The binder covered a patch of acylphosphatase from Marinobacter nauticus where two helices meet neighboring loops and the start of the chain. Leucines there offered a greasy surface to pack against, while glutamates and lysines supplied charge and hydrogen-bonding partners.

The target sequence was: MTINRWHLLVSGKVQGVYYRASTEQKARELGLTGWVRNLPDGRVEIVAEGEPLQLKALHEWCHEGPERAVVDEVAAQELPATQEFTDFRTTH

The binder was a 120-residue nanobody, which began as: QVQLQESGGGLVQPGGSLRLSCAASGLSISNAVMSWYRQAPGKERELVATTFSGGTSPQYADSVKGRFTISRDNAKNTVSLQMNSLKPEDTAVYYCNLIRFARGVRESYWGQGTQVTVSS

This is the structural model for those sequences.
């Protein structure tokens, strides 16, 4: 059983289109913990922890997002897991 | 009380097939992430297959892709693993796992396991 941590930065028309709420729902459907937030520069930032297969599924979904989003780029960085999360939340 | 009960394990020759089943009680699997893991002697438990509650397609470990199929039956509250073209390397105890979010908190439950042995 391997727990990984991924940091994702989503660029495009991704704020004001329910991207954060949709990410929260998707992450829970995938069994992931972590958080999602809007950045002042217009990007969406995600930190997620879970199994590699579950994280891969989230990364693939992030390229599409909710219906109204237009995703230009999803930058991903793998980090050491901390196992600090018990939920997945939208944050500030 | 949440319980997961695996069944369908046994002894089979290489190239054979088995179908594992996991029956859940105490909660519905409709909103759960359901997975099969396996643990061979002397090895760590590894993720084999996962089926999700939403529209995401099932995911498989590379070692079993094309040979194993996970499926869920929400009405019967069961998840199954069809295992075809079995190899000696598939010998392990297979465990059912359930993950859900209750009031925003992730919960994880495990079955007791069922032995699969692939040997000539």
């Amino acid at each position: 059983m391997t727990i990984n941590r991924w940091h994702l930065l989503v660029s495009g028309k991704v704020q004001g289109v329910y991207y954060r709420a949709s990410t929260e729902q998707k992450a829970r459907e995938l069994g992931l913990t972590g958080w999602v937030r809007n950045l002042p520069d217009g990007r969406v930032e995600i930190v997620a922890e879970g199994e590699p297969l579950q994280l891969k599924a989230l990364h693939e979904w992030c390229h599409e997002g909710p219906e109204r989003a237009v995703v230009d780029e999803v930058a991903a960085q793998e980090l050491p897991a901390t196992q600090e999360f018990t939920d997945f939340r939208t944050t500030h | 009380q949440v319980q997961l009960q695996e069944s369908g394990g046994g002894l089979v020759q290489p190239g054979g097939s088995l179908r594992l089943s996991c029956a859940a009680s105490g909660l519905s699997i409709s909103n759960a992430v359901m997975s099969w893991y396996r643990q061979a002697p002397g090895k760590e438990r590894e993720l084999v297959a996962t089926t999700f509650s939403g529209g995401t397609s099932p995911q498989y470990a590379d070692s079993v892709k094309g040979r194993f199929t996970i499926s869920r039956d929400n009405a019967k509250n069961t998840v199954s693993l069809q295992m075809n073209s079995l190899k000696p390397e598939d010998t392990a105890v297979y465990y059912c796992n359930l993950i859900r979010f209750a009031r925003g908190v992730r919960e994880s439950y495990w079955g007791q396991g069922t032995q699969v042995t692939v040997s000539s």

Residues are numbered sequentially along each chain, not by an antibody scheme. All structures and binding outcomes here were computed, and none was measured in an experiment.

In the starting model, the binder's Val33 in CDR1 and Phe52 and Thr56 in CDR2 gathered around target Leu30, while its Leu47 and Gln59 lay against target Leu53. In CDR3, Phe101 and Arg106 reached the loops around target Gly31 and Thr86. The framework took part too, with Tyr37 hydrogen bonding to target Glu51 and Trp110 resting on target Met1. A script made each mutant from the best design so far, called the parent.

The first mutant, S53T in CDR2, was predicted to bind about as well as the parent and was not kept. Serine and threonine both just grazed target Glu29, so the extra methyl group apparently found little to do.

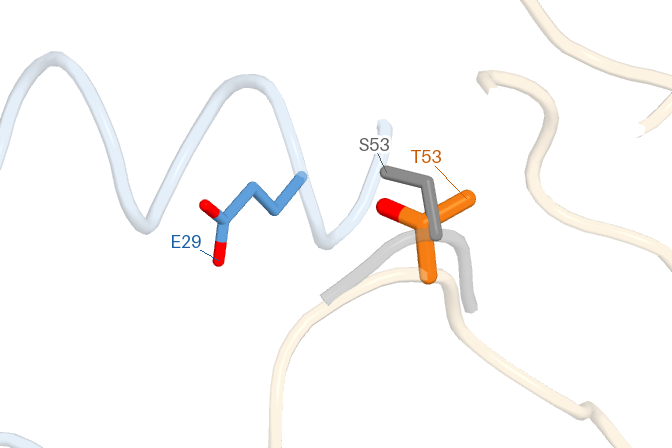
S53T beside target Glu29, with the old side chain in gray, the new one in orange and target residues in blue. Each close-up shows one of several predicted models, with close polar atoms joined by dashes; the text goes by what most predictions agree on, which may be fewer bonds.

Next door, G54S made a far poorer predicted binder. Gly54 had only brushed target Glu29, yet the mutant could not be placed reliably on the target. Glycine allows backbone angles that other residues resist, and this turn of CDR2 may have needed them.

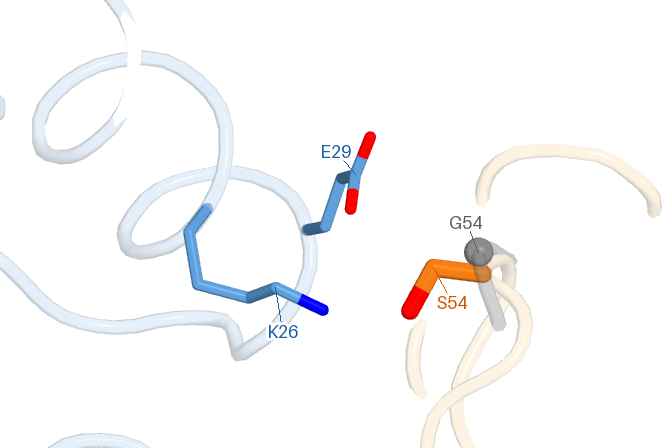
G54S with target Lys26 and Glu29.

T56E+F101K+R106N underperformed badly in silico, with no dependable binding pose. In the parent, Thr56 had hydrogen bonded to target Lys26, Phe101 had lain across target Arg28, Gly31 and Asp87, and Arg106 had bonded to the target backbone at Gly31 and Thr86. With three contact residues replaced together, the blame could not be divided.

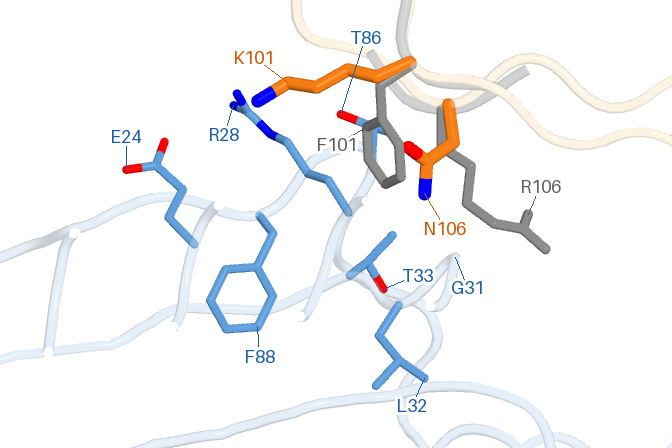
F101K and R106N laid onto the parent's pose, near target Arg28, Gly31, Thr33 and Thr86.

With F52W, the nanobody was predicted to bind more weakly. The phenyl ring had sat against target Leu30, a natural hydrophobic pairing, and the tryptophan version had no well-defined placement. The larger indole may not have fitted between the target's helices.

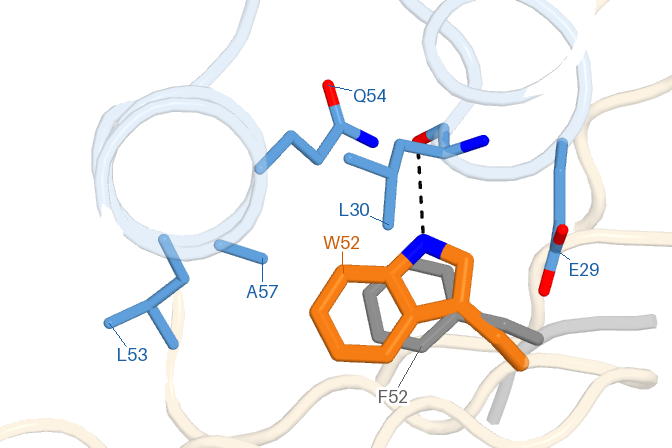
F52W among target Glu29, Leu30, Leu53, Gln54 and Ala57.

S28T+R103Y+V105E, spanning CDR1 and CDR3, was predicted to bind far worse, and its position on the target became uncertain. Binder Ser28 and Arg103 had made no consistent contact, and Val105 had only skimmed target Thr86, so the contacts did not explain the loss. Altered loop shape or added negative charge could have contributed.

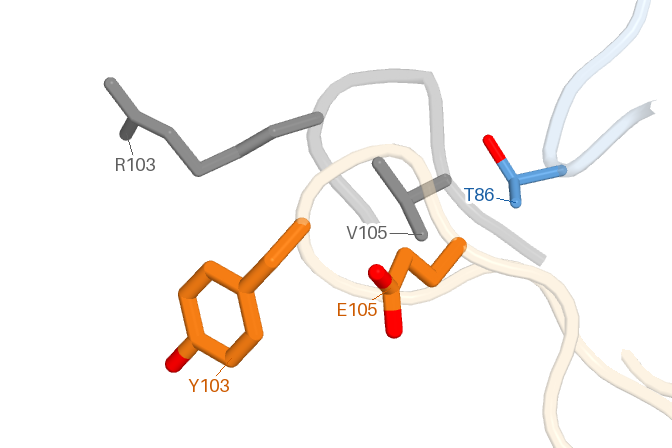
V105E and R103Y with target Thr86.

Adding a hydroxyl through F101Y gave a poorer predicted binder. The tyrosine stayed against target Arg28 and Asp87 and gained a hydrogen bond to the backbone of target Leu32, but it lost the packing on target Gly31. A hydroxyl must shed water to enter an interface, and the new bond may not have repaid both that cost and the lost packing.

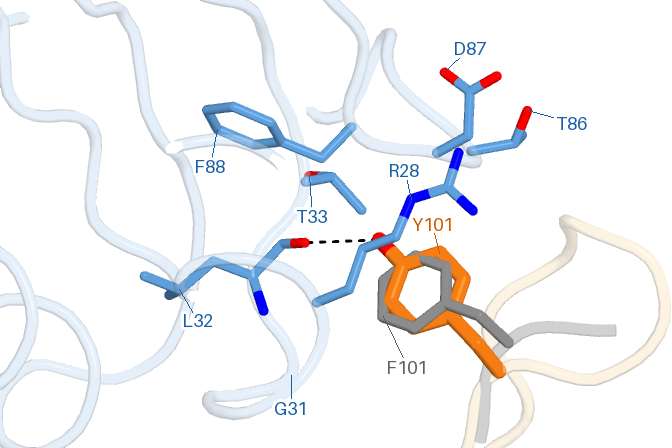
F101Y near target Arg28, Gly31, Leu32 and Asp87.

The mutant F52M+S53A+R106Q was predicted to bind much more weakly and yielded no trustworthy complex. It swapped the ring on target Leu30 for a flexible chain and shortened the side chain that had reached the backbone of target Gly31. Either change seemed a likelier cause than the loss of the lightly engaged Ser53, though none was isolated.

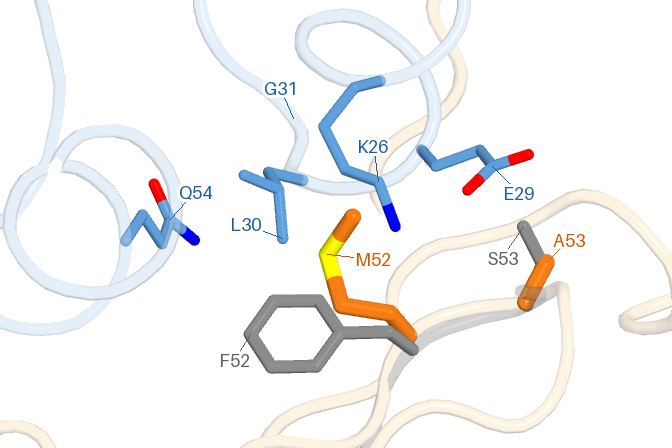
F52M and S53A laid onto the parent's pose, near target Glu29, Leu30 and Gln54.

G55N+F101V+R106E underperformed by a wide margin in silico, leaving the binding mode unresolved. It removed a CDR2 glycine near target Glu29, shrank the CDR3 ring and reversed the charge at binder position 106. Glutamate's carboxylate cannot donate a hydrogen bond to a backbone carbonyl as arginine can, which was one of several plausible costs.

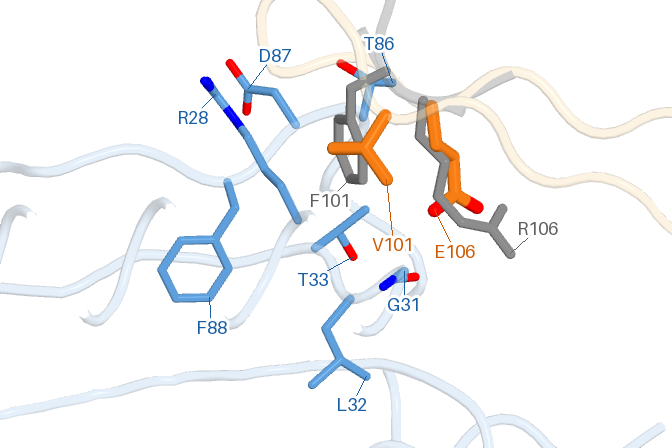
F101V and R106E laid onto the parent's pose, near target Arg28, Gly31, Thr86 and Asp87.

I99M, in CDR3, was predicted to bind more tightly and became the parent. Isoleucine had hardly reached target Gly31 and Gln54, whereas the longer, unbranched methionine settled against Gly31, where the lack of a side chain leaves the backbone accessible. Elsewhere, binder Thr56 gained a backbone hydrogen bond with target Glu29, and binder Gln59 gained packing on target Lys56 and Ala57. The binder's Leu47, Phe101 and Arg106 lost packing on target Glu51, Arg28 and Thr33, respectively. The benefit may therefore have come from a small shift that seated CDR2 more closely.

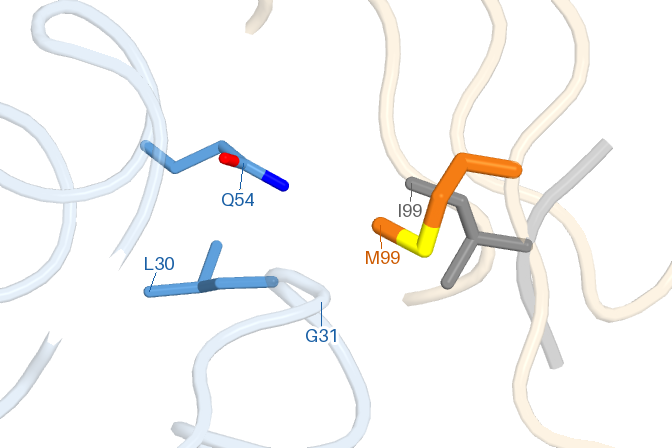
I99M with target Leu30, Gly31 and Gln54.

On this new parent, F52S+S53A+R106A produced a far poorer predicted binder with no settled pose. Arg106 by now made only glancing contacts, as did Ser53, but Phe52 lay against target Leu30, Gln54 and Ala57. Replacing that ring with a small polar serine was the most obvious suspect, although the other substitutions could have mattered.

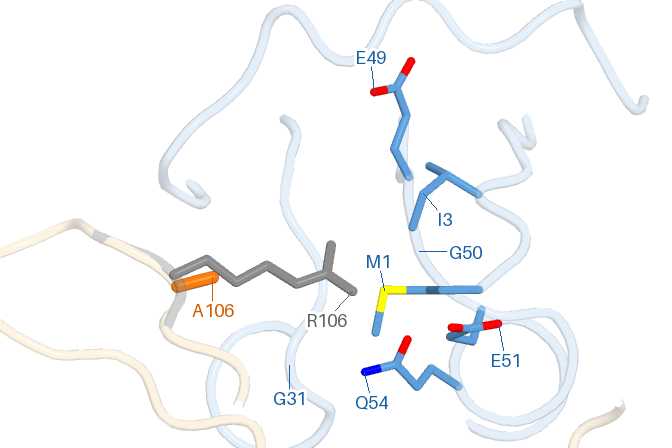
R106A laid onto the parent's pose, near target Met1, Ile3, Gly31 and Glu51.

G55R was predicted to bind far worse. The backbone of Gly55 had hydrogen bonded to target Glu29, and although arginine might seem a good partner for a glutamate, the mutant could not be docked with any certainty. The shape of the turn probably mattered more than the chance of a charge pair.

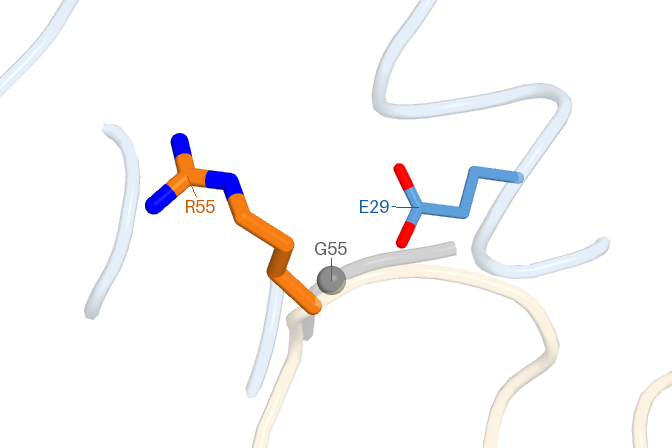
G55R beside target Glu29.

In CDR3, G104I underperformed heavily in silico. Isoleucine, like glycine, only grazed target Thr86 and Asp87. Binder Phe101 and Arg106 gained packing on target Asp87 and Thr33, while binder Gln59 lost it on target Lys56. These modest changes did not account for so large a drop, and strain from a branched residue in the loop was one possibility.

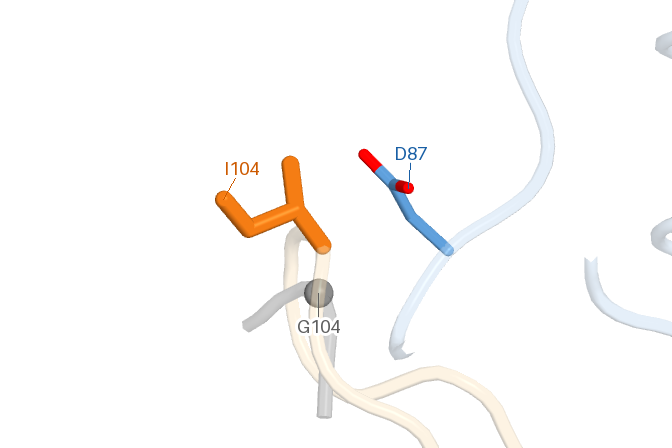
G104I beside target Asp87.

The G54M mutant was predicted to bind much more weakly. Methionine lay against target Glu29, but the backbone hydrogen bond that glycine had made with that residue was gone. Since small, polar serine had also fared badly here, the position seemed to need glycine itself.

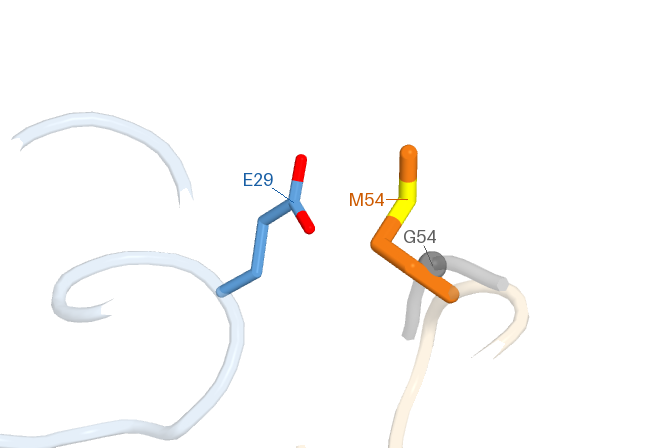
G54M beside target Glu29.

V33L, which added one carbon in CDR1, made a far poorer predicted binder. Leucine still met target Leu30, and binder Leu47 and Phe101 picked up packing. However, binder Phe52 came away from target Ala57, and binder Gln59 lost both its packing on target Lys56 and its hydrogen bond to target Glu60. The extra bulk may have levered CDR2 off that helix.

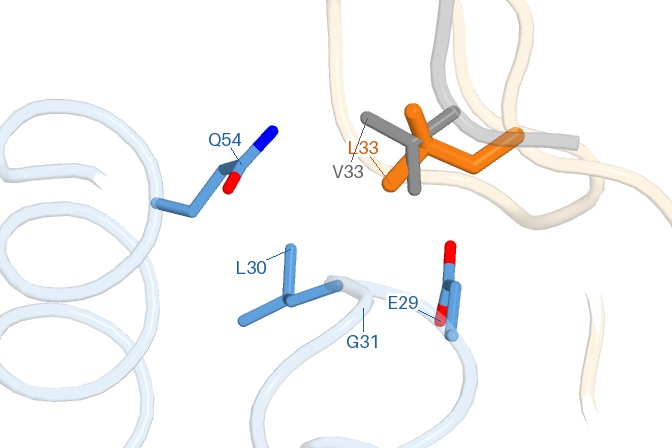
V33L with target Glu29, Leu30, Gly31 and Gln54.

F52L+T56N+R106H was predicted to bind far worse, and no reliable arrangement of the two proteins emerged. Besides the Phe52 ring and the loosely engaged Arg106, it replaced Thr56, which had hydrogen bonded to target Lys26 and Glu29 while touching target Leu30. Asparagine can form hydrogen bonds but lacks threonine's methyl group, so it may have added to the damage.

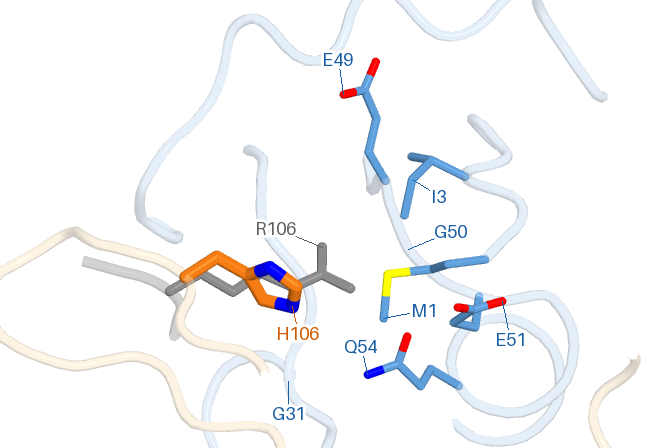
R106H laid onto the parent's pose, near target Met1, Ile3, Gly31 and Glu51.

S108H, near the end of CDR3, outperformed the parent in silico and was carried forward alongside Met99. Serine had scarcely reached target Met1, while histidine rested against it, with no contacts changing elsewhere. The flat ring presumably gave the methionine a surface that serine was too small to provide.

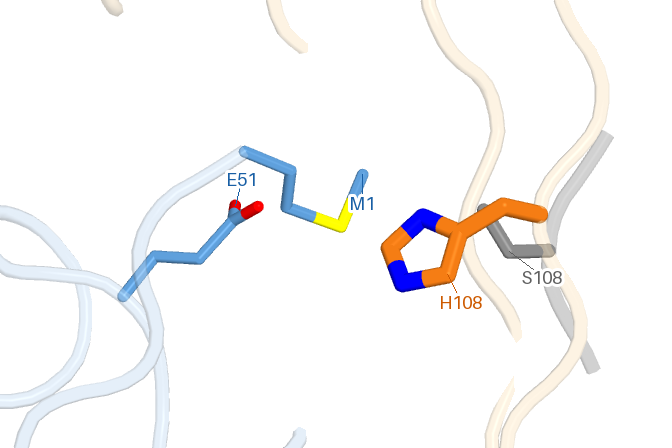
S108H with target Met1 and Glu51.

N31D+M99L+V105P was a better predicted binder, and all three substitutions passed into the parent. Neither Asp31 in CDR1 nor Pro105 in CDR3 held a lasting contact, and Leu99 only brushed target Gly31, Glu51 and Gln54, giving up methionine's closer fit on Gly31. The new contacts lay elsewhere: binder Val33 reached target Gln54, binder Tyr37 traded its hydrogen bond to target Glu51 for packing on target Met1, and binder Arg106 formed a salt bridge with that glutamate. Proline may have stiffened CDR3 and helped aim the adjacent arginine, but no single substitution could be credited.

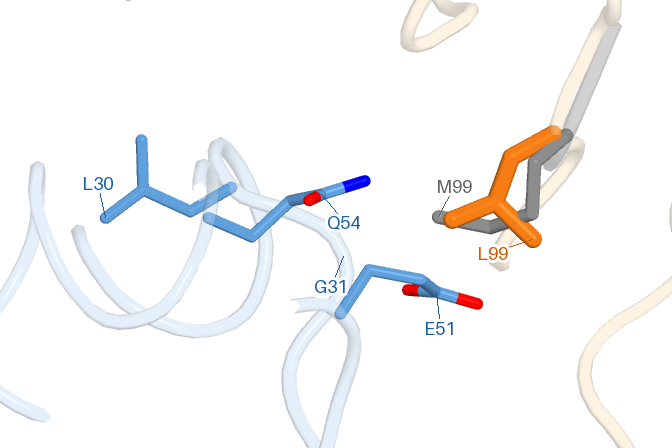
M99L with target Leu30, Gly31, Glu51 and Gln54.

On its own, F52L was predicted to bind much more weakly. Phenylalanine had bridged target Leu30, Gln54 and Ala57, and with leucine the model found no convincing pose. Together with the tryptophan result, this suggested that the site called for the size and shape of a phenyl ring as well as hydrophobicity.

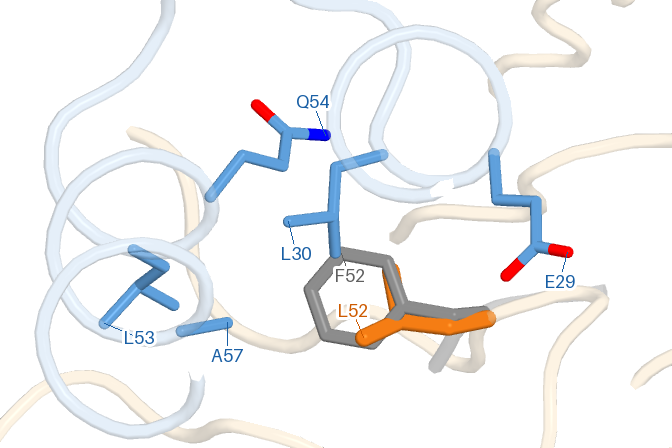
F52L among target Glu29, Leu30, Leu53, Gln54 and Ala57.

Q59V in CDR2 underperformed sharply in silico. Glutamine had stretched along target Leu53, Lys56 and Ala57 and hydrogen bonded to target Glu60, whereas valine kept only Leu53. Binder Val33 and Thr50 also lost packing, although binder Tyr37 and Leu47 regained contact with target Glu51. A short, nonpolar side chain apparently could not both cover the helix and reach its glutamate.

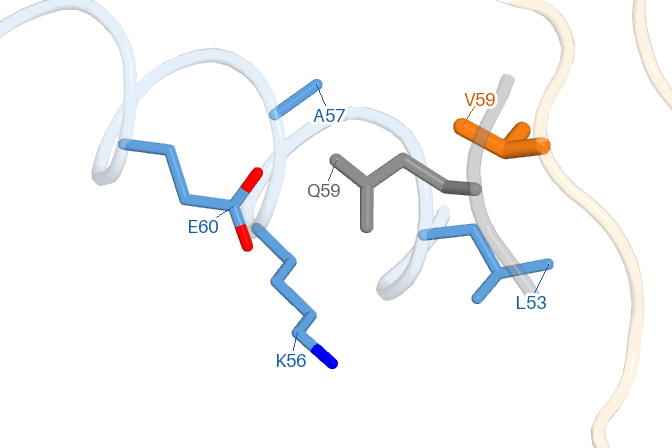
Q59V with target Leu53, Lys56, Ala57 and Glu60.

The best design overall thus carried N31D+I99L+V105P+S108H. It was predicted to bind far better than the starting nanobody, and its interface was modeled with confidence.

Its sequence was: QVQLQESGGGLVQPGGSLRLSCAASGLSISDAVMSWYRQAPGKERELVATTFSGGTSPQYADSVKGRFTISRDNAKNTVSLQMNSLKPEDTAVYYCNLLRFARGPREHYWGQGTQVTVSS

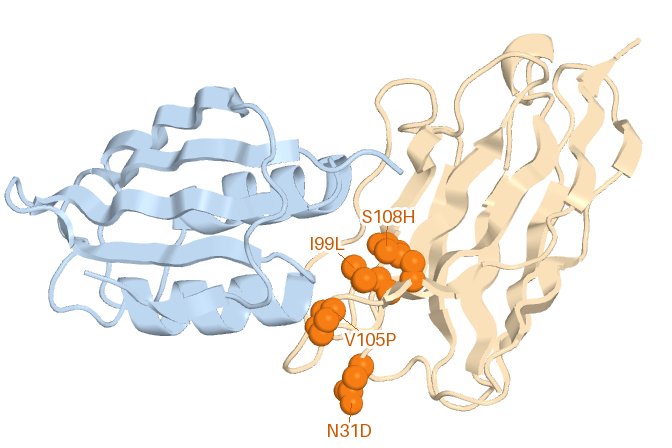
The whole final complex, with the target in pale blue, the binder in pale orange and the side chains that differ from the start as orange spheres.

Against this target, the predictions favored a closely fitted hydrophobic center, with valine at binder position 33 and phenylalanine at 52 against target Leu30 and Gln54. Around it, they favored glycines at 54 and 55 offering their backbone to target Glu29, and a long polar glutamine at 59 reaching target Glu60. In CDR3 they preferred phenylalanine to tyrosine at 101, and histidine to serine at 108, where the final model showed packing on target Met1 and a hydrogen bond to target Glu51. Binder Thr56, bonded to target Lys26 and Glu29, and binder Arg106, paired with target Glu51, also carried the modeled interface, though neither was ever changed alone.

The predictions argued against resizing binder residues 33 and 52, shortening 59, or replacing the glycines at 54, 55 and 104, even where their contacts looked slight. Every predicted gain left CDR2 intact and included a change at a lightly engaged CDR3 position.